Researcher: The target is a resolvase/invertase-type recombinase catalytic domain-containing protein from Bacillota, with this sequence: MAKTKILVLVKANPSPFAKEVLQYQEKLIRENIDLSKVTLCGTYRFIGKELNFNSFKESCIIQKIRARSIDQIMIISKNIISSDISVCNDFEYFCNHYGVDLIELSSLFQVMNEIIRILR

The starting minibinder is: SLTDELKKATEKAEKTTRRIAKREGNKEILEIADMLKMAKDNATDDLSENIMLVLKTLEELFKFVKLFEEEEKEELTEIAQEIMEIYRRSQ

Predicted starting complex, target first:
Amino acid sequence: MAKTKILVLVKANPSPFAKEVLQYQEKLIRENIDLSKVTLCGTYRFIGKELNFNSFKESCIIQKIRARSIDQIMIISKNIISSDISVCNDFEYFCNHYGVDLIELSSLFQVMNEIIRILR
Amino acid sequence: SLTDELKKATEKAEKTTRRIAKREGNKEILEIADMLKMAKDNATDDLSENIMLVLKTLEELFKFVKLFEEEEKEELTEIAQEIMEIYRRSQ
């Protein structure tokens, strides 16, 4: 059976905790992956306030999207792409044009609910 | 702001955590209190990222739930609910 080809994208602002934020996003996304059903094609890590379109033009991510070589890009929240919703929508439209779904995981609510359950 | 609300909630969690650490003489819980303080002091304008750091730290704290008094469980539950509401309002 053909496995879904996924790419994981994580981003953190420049800070003393940038590495921890990136690692936590990776952890949350990895916990939601069933490796019997997906092929992990790569994990891309960025440090910056916004994903830079010039950097994207030079990156393997844009090449993989244009080549239709992946099925999904997994992110924790669309906020990592941009704080501007129109930029997020444009990127999602670009992905969809090449048959790539932008999958947003709402894992933070799951973590918060589990935290509350533990206290009971 | 939502960031200021998050900082206040994080400070409440830090103080409760530090109280537990001192009562139990537990170095690991004290380190968690220190991390909560650093998360508050280093909060940025990226609310989602700030919340991720706080939640990661609370997950570590809650491994010690058997050491919590009932009042502390109630306090931490309220703080977690406050953070969830902050996140919901930011979406």

Modeller: All structures and outcomes here are computed, with effects judged from interface scores rather than measured in experiments.

Researcher: The first round is E59I, in the binder's third helix. How does it fare?

Modeller: It comes out behind the starting design in the prediction. An acidic side chain becomes a branched hydrophobic one, but neither binder is placed reliably on the target, so contacts cannot explain the result. The start remains the baseline.

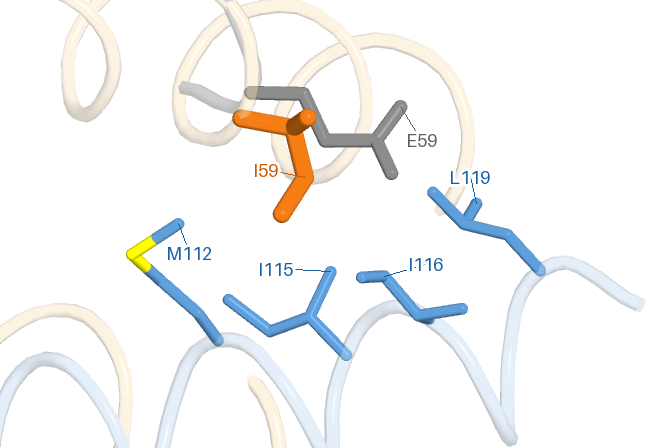
E59I near target M112, I115, I116 and L119, with the old binder laid onto the new pose, the old side chain gray, the new one orange and target residues blue. In every panel, a dashed line is a polar contact in that particular model; a bond that most other predictions lack is treated as absent in the text.

Researcher: What about S1M at the binder's N-terminus, together with E49S in helix 3?

Modeller: That pair is predicted to bind more weakly. It adds a greasy side chain at the terminus and trades a carboxylate for a small hydroxyl. The binding arrangement is still uncertain, and neither substitution is kept.

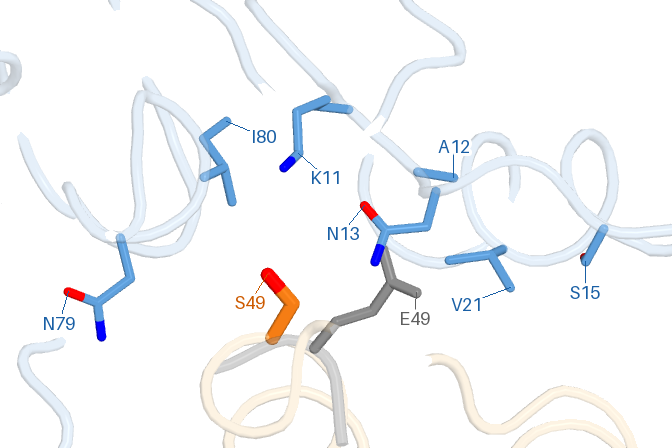
E49S, shown with target residues including K11, A12, N13 and V21.

Researcher: Suppose the binder takes E49Q instead, with R88K in helix 4.

Modeller: By the model, it is less likely to bind than the baseline. Both substitutions are conservative: glutamine keeps roughly the shape of glutamate, and lysine keeps the positive charge. Without a dependable structure, the cause stays unknown.

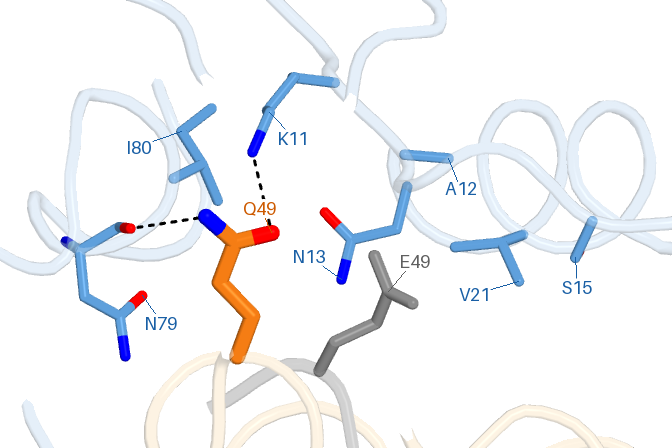
E49Q beside target residues including A12, N13, V21 and N79.

Researcher: And E49S paired with K56A, both in helix 3?

Modeller: The pair is predicted to be tolerated, finishing about level with the baseline, which stays. Removing an acid and a base preserves the net charge, but there is still no trustworthy interface to interpret.

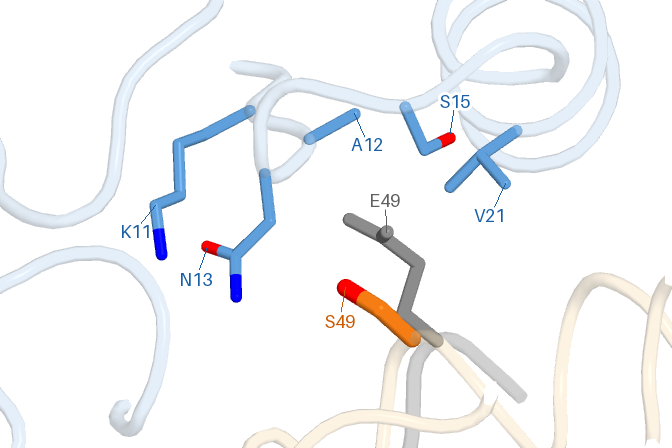
E49S with target K11, A12, N13, S15 and V21.

Researcher: What does S48E do, also in helix 3?

Modeller: It is predicted to be advantageous. With serine the binder has no settled placement; with glutamate it has one, in which binder E48 hydrogen bonds to target S77. The longer side chain may reach a hydroxyl that serine cannot, helping to orient the helix. This becomes the baseline.

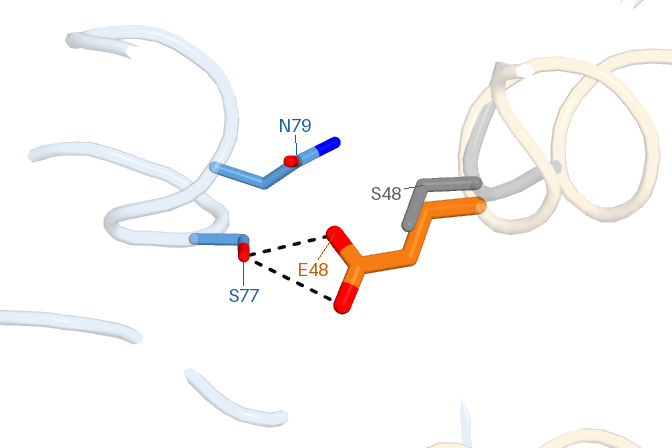
S48E near target S77 and N79.

Researcher: On that baseline, how do K56G in helix 3 and M84I in helix 4 perform?

Modeller: They come out far behind in the prediction. In the baseline, binder K56 lies against target E20 and Y24, while binder M84 rests on target F109 and M112. The variant no longer docks convincingly. Glycine removes a side chain and tends to loosen a helix, and isoleucine changes the shape of a hydrophobic contact, so either could be responsible.

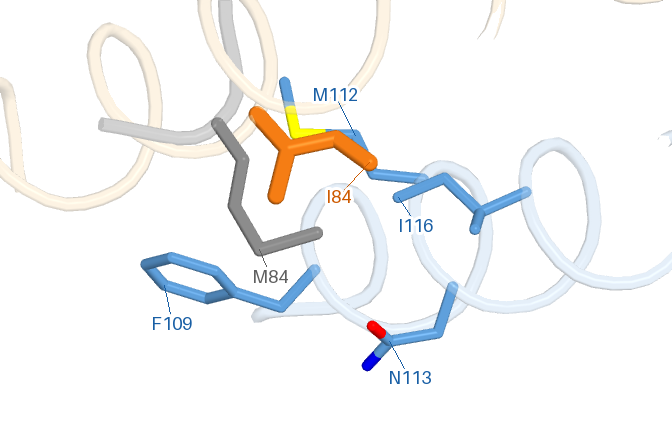
M84I laid onto the earlier design's pose, with target F109, M112, N113 and I116.

Researcher: What happens with M52T, in helix 3?

Modeller: It is about equal by the score and is not carried forward. Binder M52 nestles against target Y24, Q25 and L108, whereas the threonine only grazes target L119, with the binder in a different orientation. Because the arrangement changes, the tie does not show that threonine can fill methionine's place.

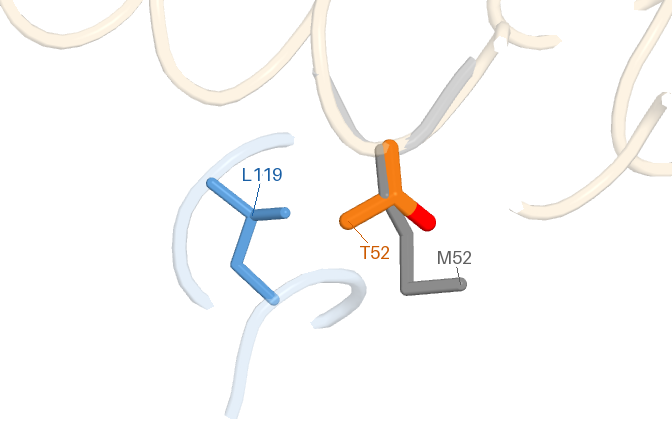
M52T near target L119, with the old binder laid onto the new pose.

Researcher: And M84A by itself?

Modeller: That is predicted to be severely damaging. Alanine cuts away most of the side chain that meets target F109 and M112, and the binder loses its defined placement. This round isolates binder position 84, and suggests that this hydrophobic patch needs the reach of a long, flexible side chain. Methionine stays.

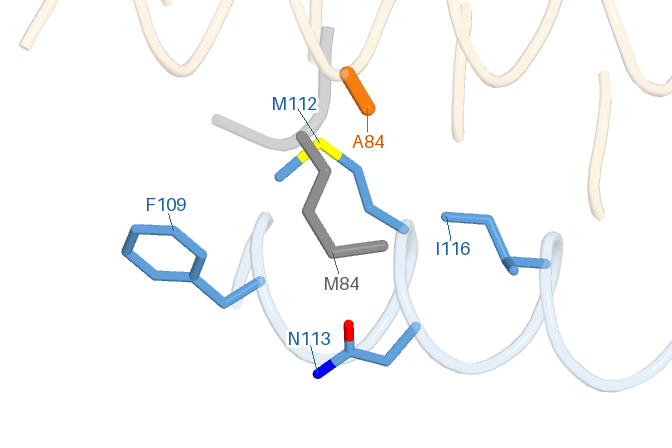
M84A with target F109, M112, N113 and I116.

Researcher: How about M38Y in helix 2 with I51F in helix 3?

Modeller: The prediction is essentially unchanged. Binder M38 touches target F17, and tyrosine extends that contact to target P16. Binder I51 only brushes target L108 and M112, and phenylalanine finds no lasting partner. Elsewhere, binder D46 gains a salt bridge to target K11 and binder M52 meets target I76, while binder E48 exchanges its hydrogen bond to target S77 for simple packing. The gains and losses may cancel, and the baseline stands.

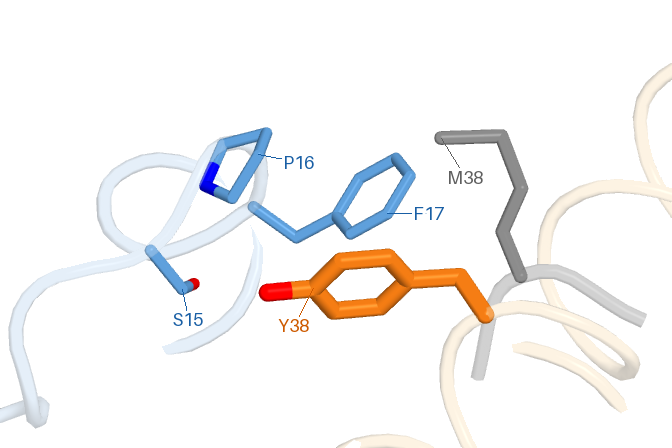
M38Y beside target S15, P16 and F17.

Researcher: What comes of M84V and Y87W together in helix 4?

Modeller: That binder is far less likely to bind, by the model. Binder M84 and Y87 share target F109, with the methionine also touching target M112 and the tyrosine target L108. With both replaced, no reliable complex emerges. Valine may be too short, in keeping with the alanine result, though the bulkier tryptophan could contribute.

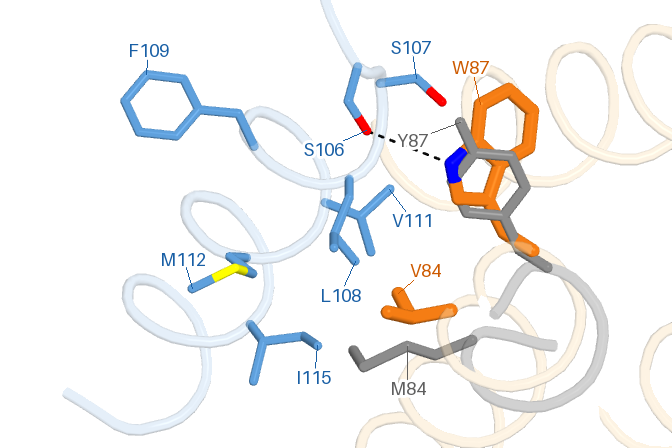
M84V and Y87W with target residues including L108, F109 and M112.

Researcher: And E49T in helix 3, combined with K73L in helix 4?

Modeller: The combination is far inferior by the score. Binder E49 hydrogen bonds to target N13, including its backbone, and lies against both that residue and target V21. Binder K73 merely skims target L119. The variant's placement is uncertain. Threonine is probably too short to keep glutamate's hydrogen bonds, although the two substitutions are not separated here.

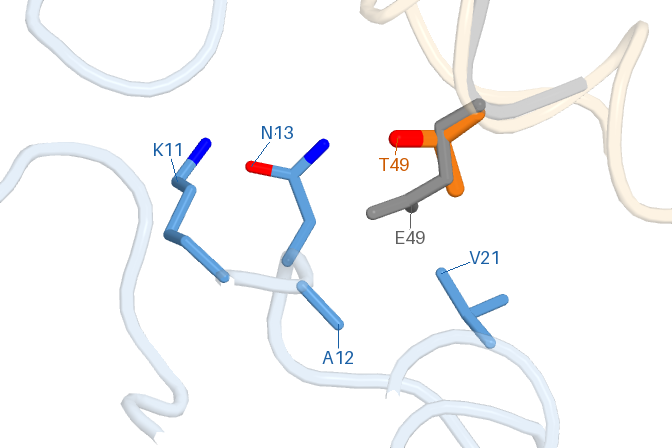
E49T laid onto the earlier design's pose, with target K11, A12, N13 and V21.

Researcher: What about M35K in helix 2 with K56M in helix 3?

Modeller: This pair is predicted to bind more tightly and becomes the baseline. Binder K35 keeps the contact that methionine makes with target F17 and adds a salt bridge to target E20. Binder M56 still lies on target E20 and Y24 and also reaches target V21, while binder D46 gains a salt bridge to target K11. Both charge pairing and hydrophobic contact plausibly help, so neither substitution gets sole credit.

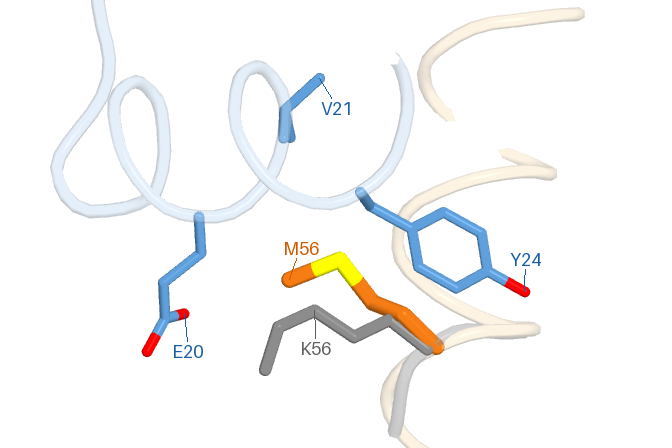
K56M with target E20, V21 and Y24.

Researcher: How does D45T, in the loop before helix 3, fare alongside V65F in that helix?

Modeller: The variant falls behind in the prediction. Binder D45 forms a salt bridge with target K49, which neutral threonine does not replace with any steady contact. Binder V65 touches target I118 and L119, but the larger phenylalanine keeps only I118. Binder F62 also loses target I118, and binder Y87 loses target M112. The cost may come from the missing charge pair, disturbed packing or both.

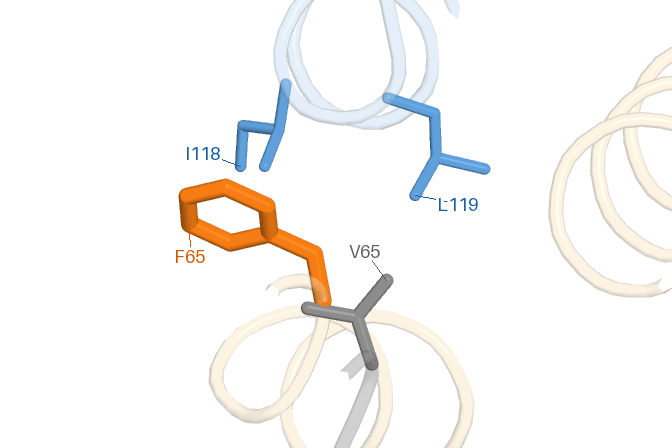
V65F next to target I118 and L119.

Researcher: What is the effect of A80V, in helix 4?

Modeller: It is superior by the score and is carried forward. Alanine touches only target I116, whereas valine spans target M112, I115 and I116. Binder E59 also gains contact with target Y24, and binder I83 with target M112, although binder F62 loses target I118. A modest increase in nonpolar bulk seems to fill space along this hydrophobic face of the target helix.

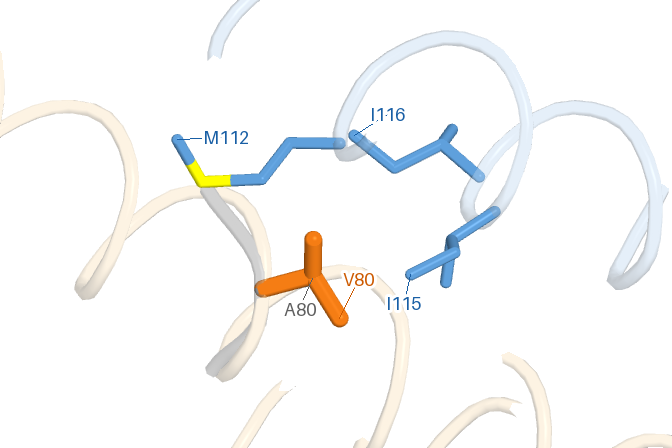
A80V with target M112, I115 and I116.

Researcher: And M56K with F62V, both in helix 3?

Modeller: Together they come out ahead in the prediction, giving a new baseline. Lysine, back at binder position 56, keeps methionine's contact with target Y24 and forms a salt bridge with target E20, which methionine only leans on. At binder position 62, phenylalanine meets target I115 and L119, while valine meets target I118 and L119.

Other contacts shift too. Binder N42, L53 and E59 pick up target F17, V21 and V111, respectively. Binder K35 lets go of target F17 and E20, and binder D46 loses its bridge to target K11. The smaller valine may let the helices settle differently, so this round does not establish that lysine alone beats methionine.

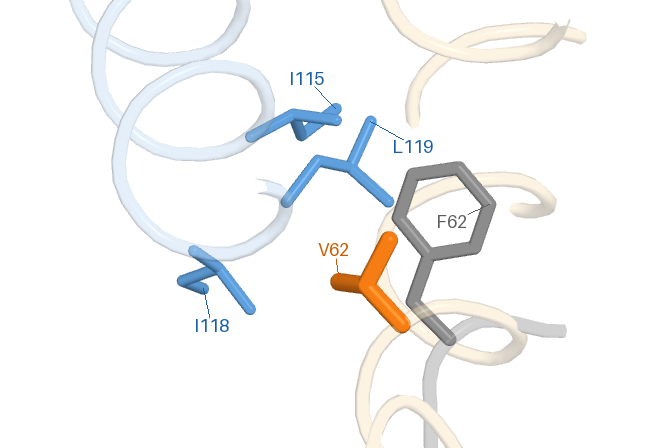
F62V beside target I115, I118 and L119.

Researcher: What does A39H do, in helix 2?

Modeller: It makes the design more likely to bind, by the model, and is kept. Alanine has no consistent contact with the target, while histidine rests against target F17. Its ring probably helps cover that aromatic side chain where a methyl group falls short.

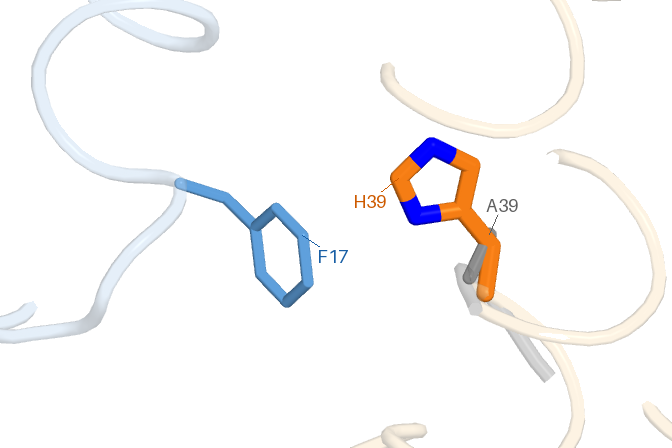
A39H with target F17.

Researcher: Which design ranks highest overall?

Modeller: The one carrying M35K, A39H, S48E, F62V and A80V. It comes out far ahead of the start in the prediction, with a confidently modelled interface. Its sequence is: SLTDELKKATEKAEKTTRRIAKREGNKEILEIADKLKMHKDNATDDLEENIMLVLKTLEELVKFVKLFEEEEKEELTEIVQEIMEIYRRSQ

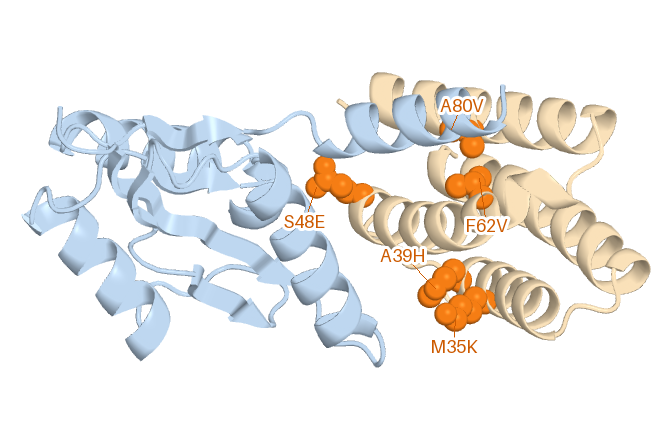
The whole final complex, with the target pale blue, the binder pale orange and side chains that differ from the start as orange spheres.

Researcher: So what does this target want from a binder?

Modeller: The predictions favor broad hydrophobic coverage of the target's helical surface from L108 to L119. Binder M52, L55, V80, I83, M84 and Y87 cover much of it, while binder V62, V65, F68 and L76 gather around target L119. The clearest single substitutions support a long methionine at binder position 84 and valine over alanine at 80. Target F17 offers another patch, covered by binder M38, H39 and N42, with histidine preferred to alanine at 39.

Around that packing, they favor polar side chains that reach their partners. Binder D45 pairs with target K49, binder D46 and E49 hydrogen bond to target N13, and binder E48 reaches target S77. Binder K56 supplies a positive charge for target E20, and binder E59 hydrogen bonds to target Y24.

Above all, the predictions argue against shortening binder M84. They also disfavor variants with threonine at binder position 45 or 49, glycine at 56, phenylalanine at 65 or tryptophan at 87, though each of those warnings comes from paired substitutions and is less certain.